A binder at this site has to cover exposed leucine and methionine side chains while accommodating the lysines and acidic residues around them. Burying a hydrocarbon is usually favorable, but burying a charge without a partner is costly. The target posing this problem is a cytoplasmic protein from an unclassified Elusimicrobiota bacterium, possibly a single domain of it, and the binder is a nanobody.

Target sequence: MNKKLLFMIFTDEACKQNHAFMYALECHKKGNKVRIILEGPAAACLNRLPEDGKFSGLFKLAKKNGLIEGVCKTAAGGCSTNKKARNVARMTEAEGLELISDLNGHAGIGRFIKNGYQVLVF

Starting nanobody: QVQLVESGGGLVQAGGSLRLSCAASGRTFSINTVGWFRQAPGKEREFVAAILLEFDITYYADSVKGRFTISRDNAKNTVYLQMNSLKPEDTAVYYCAAEVNFGSSFTKPEEYDYWGQGTQVTVSS

In silico complex, binder last:
Amino acid sequence: MNKKLLFMIFTDEACKQNHAFMYALECHKKGNKVRIILEGPAAACLNRLPEDGKFSGLFKLAKKNGLIEGVCKTAAGGCSTNKKARNVARMTEAEGLELISDLNGHAGIGRFIKNGYQVLVF
Amino acid sequence: QVQLVESGGGLVQAGGSLRLSCAASGRTFSINTVGWFRQAPGKEREFVAAILLEFDITYYADSVKGRFTISRDNAKNTVYLQMNSLKPEDTAVYYCAAEVNFGSSFTKPEEYDYWGQGTQVTVSS
């Protein structure tokens, strides 16, 4: 199966984040082109990396396979004085991931739709 | 319906090694995660190691990291815990557990649906 799939993850629910990463990894393993964007409250999932081995393992495997397109720059704390939000931007850079801002500070999906990606929203 | 049977426990001197086995039978294709837990007398059950089978993602408690290795043999439906550089504080009953339903964590016993009966590991000083 040679589909192109964009996983847009908005949810802050840990179980749904785990499922979204599991589905992305499954689709990749089956030969599809897969990209993941972390948006909205889901940008804070980076805070789970030190303390949640299941999520950390899924995240690191997805990153190793080049699936993580990046994190929305605005969601990572561009519009917040919250120290927790500012840590997400630093953690994104520490993980070597892009802070995406191609839609007026947000992560756009138009370039994926134009290139034939199906979009799955979580 | 999953059954788990642990084996490989015993008495070993400090610095020694043991390999525990967790043999699964029944609907083994439904298992997402196999975890190892241990319980010493007078203490709460604690997480040791886990493996998410689909992707071979492993996770270890800090107290065993670098000394213990979890692995699997799909042909035999068996998960192993190789325990090296054993210490007296590793003395416990070791349990394997299987997660069939999706859970959010490797380390929470309540997220594991099936449990073995345990195997004793005793590390003498």

All structures and binding outcomes here are computed, and none has been checked by experiment. Residues are numbered sequentially along each chain, rather than by an antibody scheme.

The nanobody engages mainly through its CDR2 and CDR3 loops. Each trial changes the baseline, the best design so far, beginning with the starting sequence. Changes always refer to the binder.

## Trial 1: L52N+F55L+F102L

If the binder acquires L52N+F55L+F102L, the complex is predicted to be much less stable. In CDR2, L52 rests against target L58, and F55 covers target L25, E26, L58 and L61. In CDR3, F102 meets target H19 and M22. The variant cannot be placed reliably, so its contacts are unknown. Reduced hydrophobic coverage is a plausible cause, though no single change can be blamed.

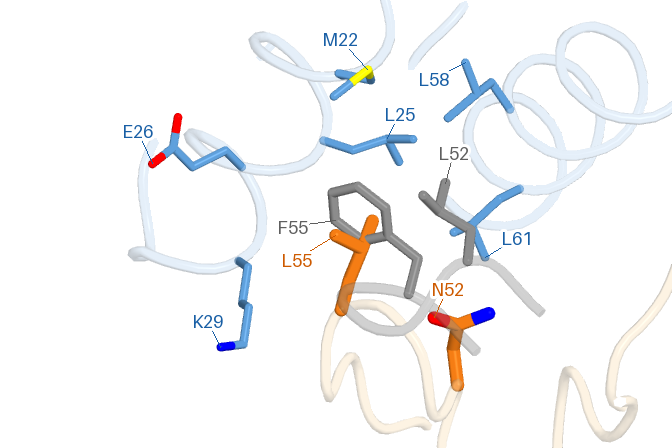
F55L and L52N, with old side chains in gray and new ones in orange, near target M22, L25, E26, K29, L58 and L61 in blue. Here and below, any dashes link polar atoms that lie close in one sampled model; some don't hold up in repeat predictions, and the text doesn't count them.

## Trial 2: Y59D+F102G

Y59D+F102G registers as a predicted improvement on the baseline. In CDR2, D59 lies against target G53, as the tyrosine did. G102 gives up the ring's packing with target H19 and M22 and only grazes target C15 and H19. These contacts do not explain the gain. Both changes are carried forward.

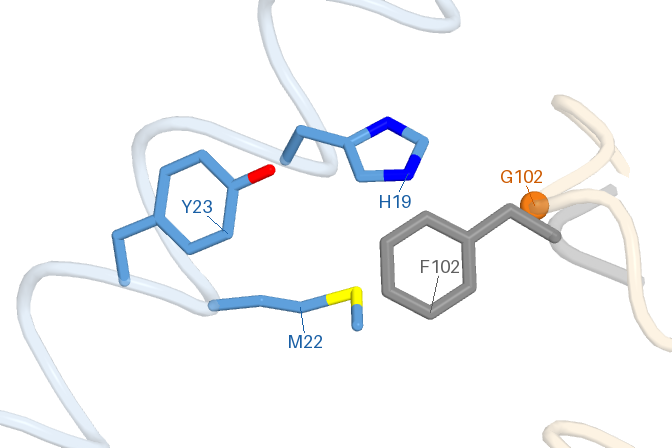
F102G beside target H19, M22 and Y23.

## Trial 3: I57Q

The computed binding call for I57Q is a large loss. In the baseline, I57 of CDR2 sits against target G57 and L58, whereas the variant has no dependable binding geometry. Glutamine probably suits this spot poorly because its amide would shed water beside a largely nonpolar surface. The baseline keeps I57.

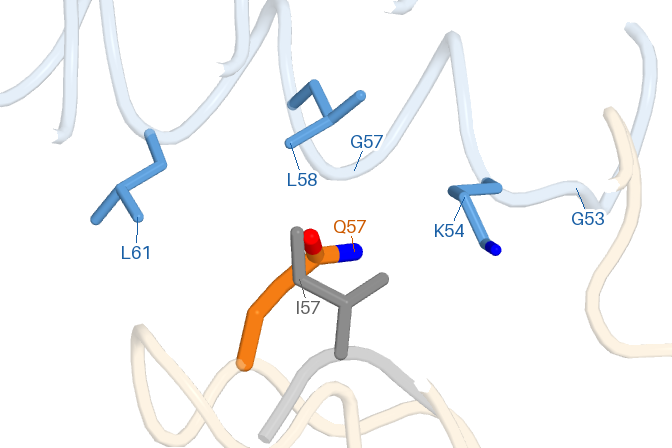
I57Q near target G57, L58 and L61.

## Trial 4: E99W+G103E+F106Q

Relative to the baseline, E99W+G103E+F106Q is predicted to strongly disfavor complex formation. All three original CDR3 residues engage target K54: E99 through a salt bridge, G103 through a backbone hydrogen bond, and F106 through packing that extends to target G53. No convincing complex emerges for the variant, perhaps because the lysine loses its countercharge and aromatic cover together.

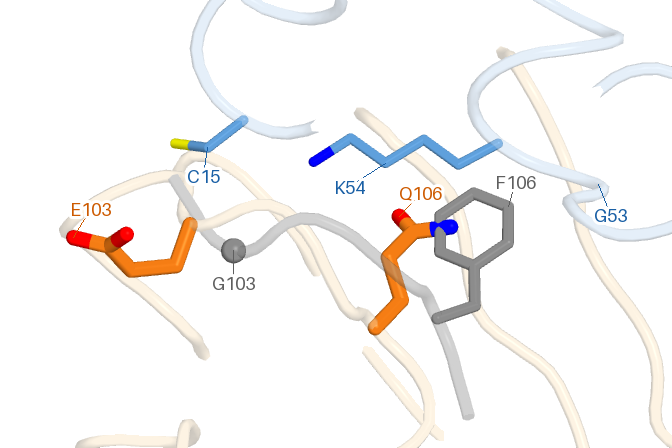
F106Q and G103E with target C15, G53 and K54.

## Trial 5: D59Y+S104P

With D59Y+S104P, the complex is expected to be less stable. Y59 still meets target G53. In CDR3, P104 retains the serine's packing with target A14 and C15 and its backbone hydrogen bond to target N18, while binder F55 adds contact with target E26. Nothing in these contacts accounts for the decline, and the baseline stands.

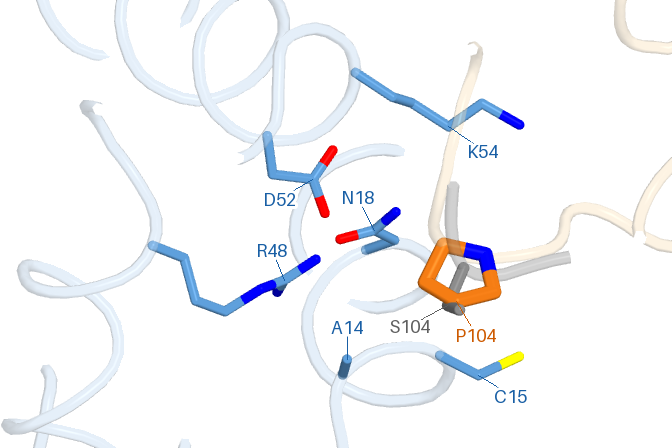
S104P near target A14, C15, N18 and R48.

## Trial 6: F106I

F106I comes out as a large predicted regression from the baseline. The phenylalanine lies over target G53 and K54, and with isoleucine the binder's placement becomes uncertain. Hydrophobicity alone appears insufficient here. A flat ring can probably cover a glycine backbone and a lysine's carbon chain better than a short, branched side chain can.

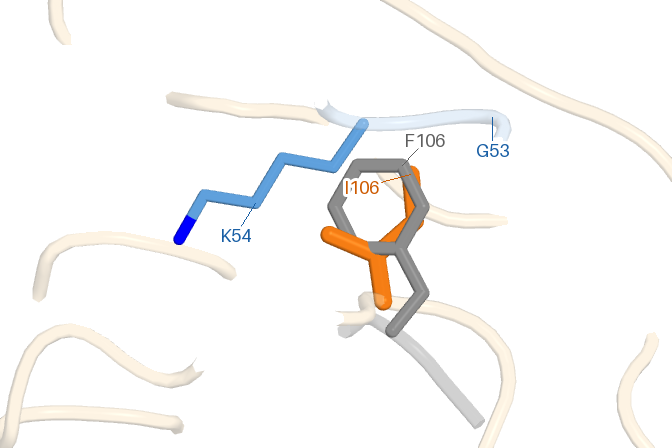
F106I beside target G53 and K54.

## Trial 7: D59S

For D59S, the binding prediction is essentially no change. D59 rests on target G53, which the smaller serine hardly reaches. This suggests that neither that packing nor the negative charge contributes much in this design. The baseline retains D59.

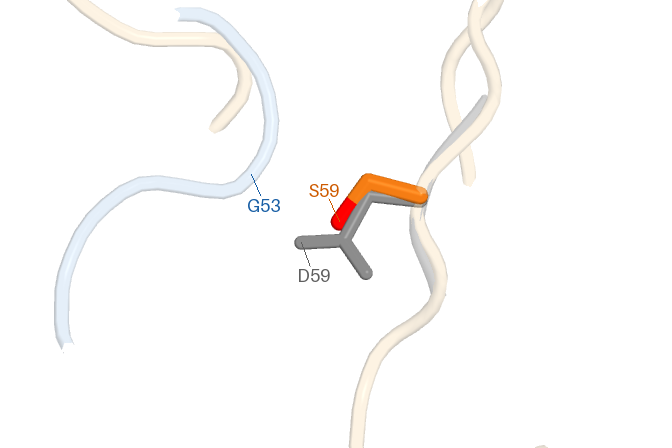
D59S next to target G53.

## Trial 8: S105R

Compared with the baseline, S105R seems to favor complex formation in the model. S105 in CDR3 only brushes target D52 and K54, but arginine forms a salt bridge with target E51 and lies along target D52. New hydrogen bonds also link binder D59 to the backbone of target G53, and the backbone of binder F106 to target D52. A long, positive side chain apparently reaches an acidic patch that serine leaves unused. R105 joins the baseline.

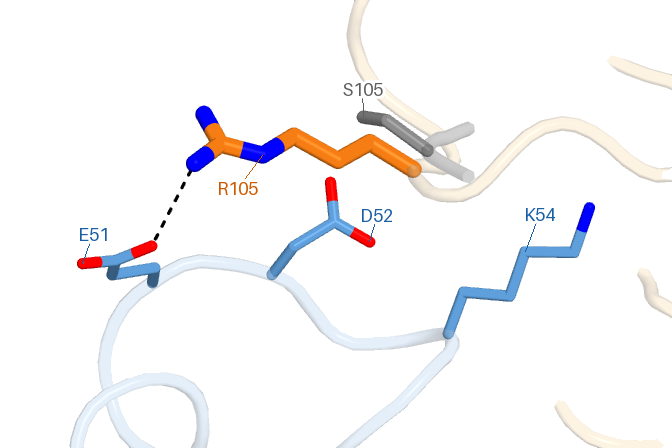
S105R with target E51, D52 and K54.

## Trial 9: F55M+I57V+S104N

Should the binder take on F55M+I57V+S104N, the modeled complex becomes far less stable. M55 keeps target M22 and L25 but loses the ring's reach to target L58 and L61, while V57 preserves the isoleucine's partners. N104 touches target C15 instead of A14 and lacks the backbone hydrogen bonds to target N18 and R48.

Elsewhere, binder L52 shifts from target L58 to K54, binder T33 loses its hydrogen bond to target K54, and binder E54 loses its salt bridge to target K29. This broad disruption likely outweighs a new salt bridge from binder R105 to target D52. None of the changes is kept.

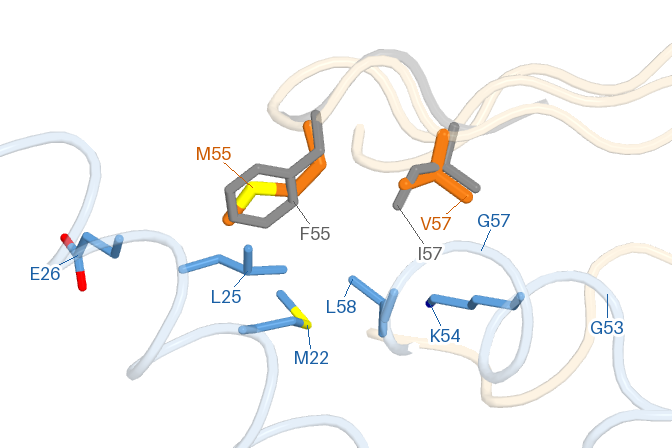
F55M and I57V near target M22, L25, G57 and L58.

## Trial 10: D59E+G102D+R105S

D59E+G102D+R105S amounts to a predicted step back from the baseline. E59 preserves the contacts with target G53, and D102 gains packing and a hydrogen bond with target H19. However, the salt bridge from position 105 to target E51 disappears, as does the backbone hydrogen bond from binder F106 to target D52. Since S105R helps on its own, its reversal probably contributes to the loss.

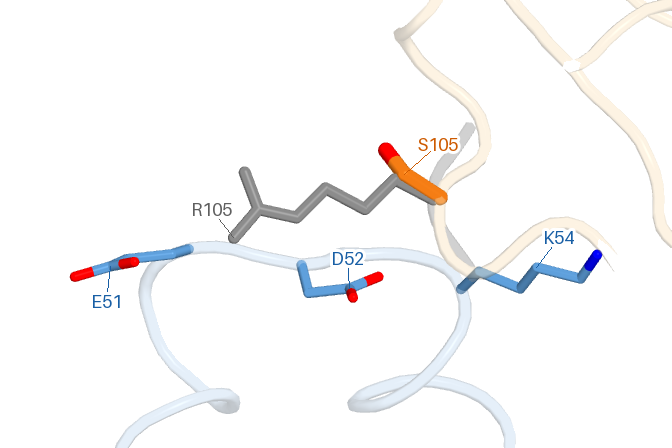
R105S with target E51, D52 and K54.

## Trial 11: I57L

The modeled verdict on I57L is a large loss of binding. Leucine keeps target G57 and L58 and adds target L61, yet binder S104, in the other loop, loses its backbone hydrogen bond to target R48. Moving the side chain's branch point may alter how the nanobody sits, although the contacts hardly explain so large an effect. I57 stays.

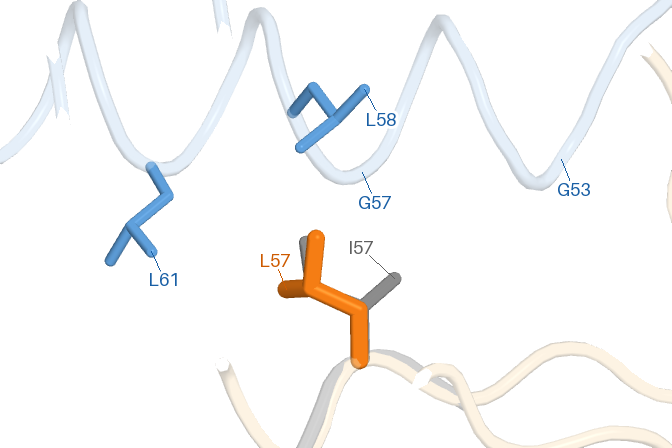
I57L beside target G53, G57, L58 and L61.

## Trial 12: N32H+L52R

Against the baseline, N32H+L52R is computed to make complex formation much less favorable. N32 in CDR1 only skims target M22 and K54, while L52 contacts target L58. The variant yields no trustworthy arrangement. Arginine may put a bulky, charged group against that nonpolar leucine, but its effect cannot be separated from the histidine's.

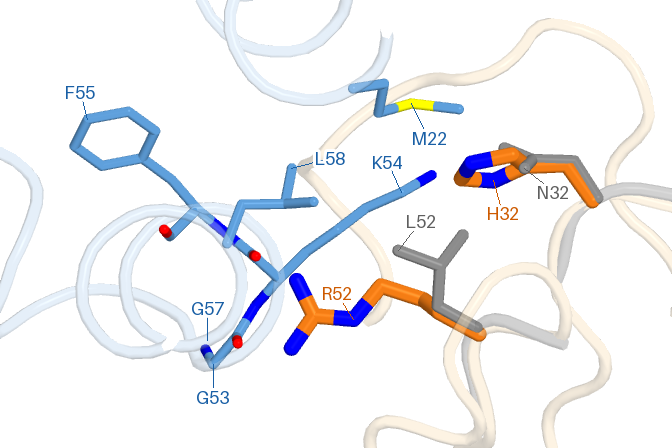
L52R and N32H laid onto the earlier design's pose, near target M22, K54 and L58.

## Trial 13: L52I+G102I+G103K

Once the binder carries L52I+G102I+G103K, the complex is predicted to be more stable. I52 maintains contact with target L58. Where glycine made only glancing contact, I102 fits against target N18, H19 and M22. K103 keeps the backbone hydrogen bond to target K54, adds one to target N18 and leans on target C15.

Binder I57 also reaches target L61, though binder T33 loses its hydrogen bond to target K54 and binder S104 leaves target A14. Fuller coverage of the helix around target N18 plausibly explains the gain. All three changes enter the baseline together.

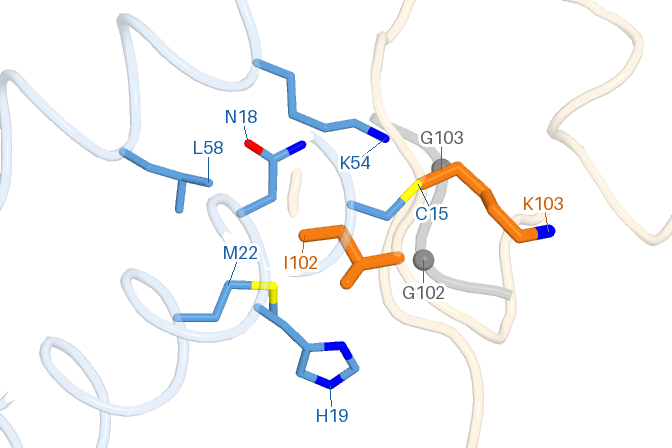
G102I and G103K near target C15, N18, H19, M22 and K54.

## Trial 14: I52L+D59Y+I102L

I52L+D59Y+I102L marks a large computed setback from the baseline. Beforehand, I52 contacts target L58, D59 meets target G53, and I102 covers target N18, H19 and M22. Afterward, the model cannot settle on a binding mode. L52 and Y59 both occur in earlier designs with defined interfaces, which casts suspicion on leucine's shape at 102, but that change is never tested alone.

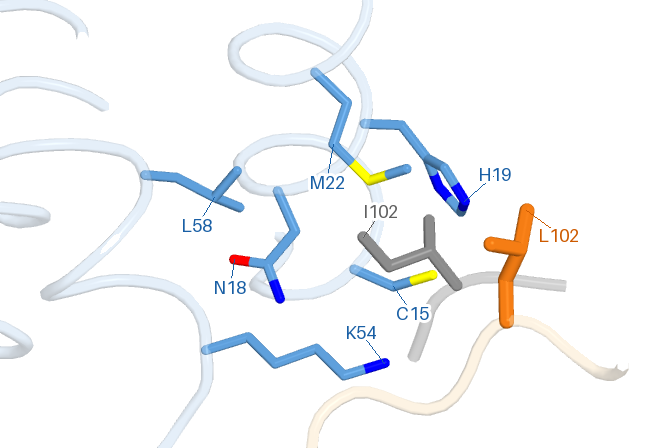
I102L beside target N18, H19 and M22.

## Trial 15: E54Q+I102R+K103E

The binding forecast for E54Q+I102R+K103E is a large loss. In the baseline, E54 of CDR2 holds target K29 through a salt bridge and a backbone hydrogen bond, while I102 and K103 lie around target N18. The variant's placement is too uncertain to give contacts. Neutralizing E54, putting a charge near target M22 and reversing the charge at 103 could each contribute.

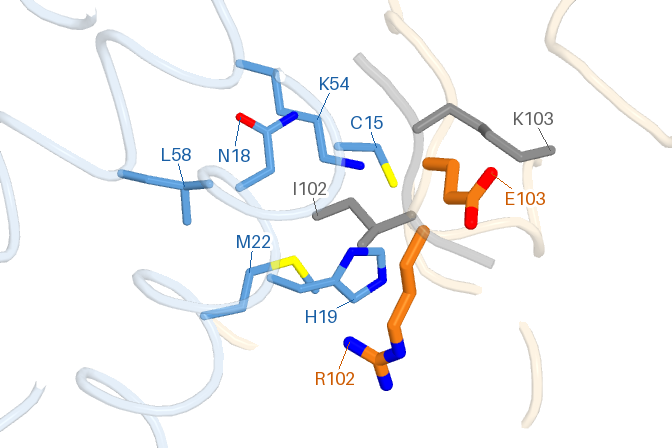
I102R and K103E near target C15, N18, H19, M22 and K54.

## Trial 16: S104P+F106I

Relative to the baseline, S104P+F106I is expected to hinder complex formation severely. P104 keeps the backbone hydrogen bonds to target N18 and R48 and picks up target A14 and C15. I106 retains target K54 but loses target G53. Binder K103 also leaves target C15, and binder I52 gains target K54. The result agrees with that of F106I alone, suggesting that the ring's coverage matters.

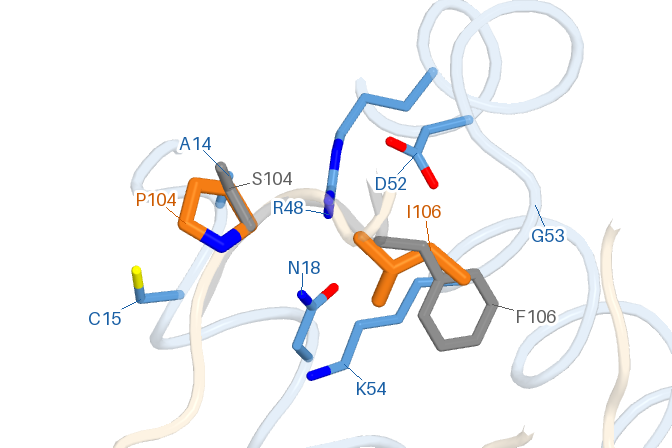
S104P and F106I near target A14, C15, N18, R48, G53 and K54.

## Trial 17: S104D

Assuming the binder acquires S104D, the modeled complex is less stable. Aspartate keeps the backbone hydrogen bond to target N18, touches target A14, and replaces the backbone hydrogen bond to target R48 with a salt bridge. It also sits close to the negative charge of target D52, and binder K103 loses contact with target C15. Repulsion may outweigh the new pairing, so a charge is best judged against all its neighbors. S104 stays.

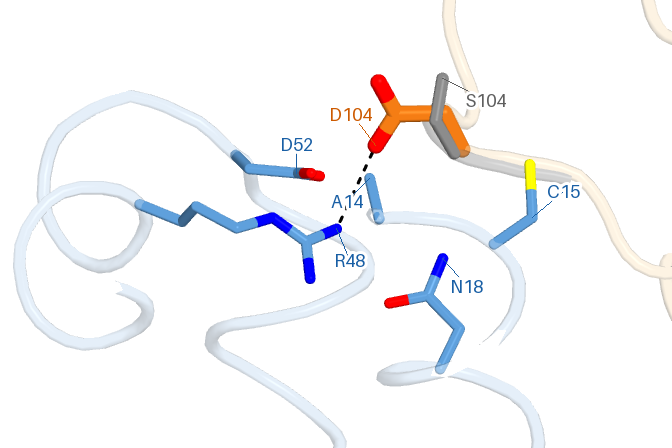
S104D with target A14, C15, N18, R48 and D52.

## The resulting design

The best design overall comes from trial 13 and carries L52I+Y59D+F102I+G103K+S105R. It is predicted to bind far better than the starting nanobody, and its interface is modeled with confidence.

Final nanobody: QVQLVESGGGLVQAGGSLRLSCAASGRTFSINTVGWFRQAPGKEREFVAAIILEFDITDYADSVKGRFTISRDNAKNTVYLQMNSLKPEDTAVYYCAAEVNIKSRFTKPEEYDYWGQGTQVTVSS

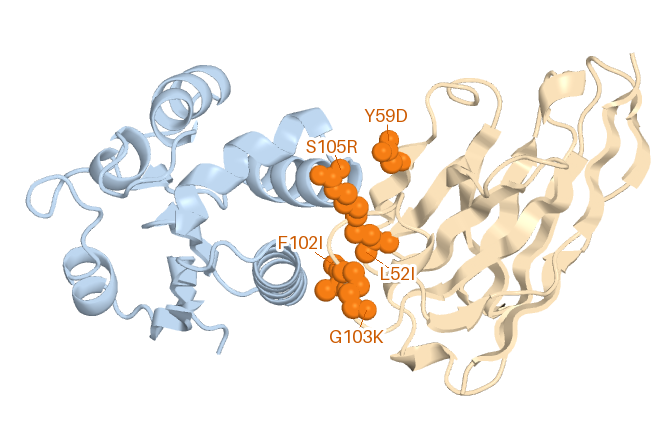
The whole final complex, with the target in pale blue, the binder in pale orange and side chains that differ from the start as orange spheres.

## What this target wants

In CDR2, the predictions favor a hydrophobic cluster facing target M22, L25, L58 and L61: isoleucine or leucine at binder position 52, phenylalanine at 55 and isoleucine at 57. Beside it, binder E54 pairs with target K29. Position 59 looks less demanding, with serine about as good as aspartate where tested.

In CDR3, they favor surrounding target K54 with the charge of E99, the backbone at 103 and the ring of F106. Arginine at 105, reaching target E51, is the one gain traced to a single change. I102 and K103 are favored as a set with I52, and S104 supplies backbone hydrogen bonds to target N18 and R48.

The predictions argue against polar side chains in the hydrophobic cluster, and against aspartate at 104, near target D52. They also warn against treating hydrophobic residues as interchangeable, since I57L and F106I each bring a large modeled loss on their own.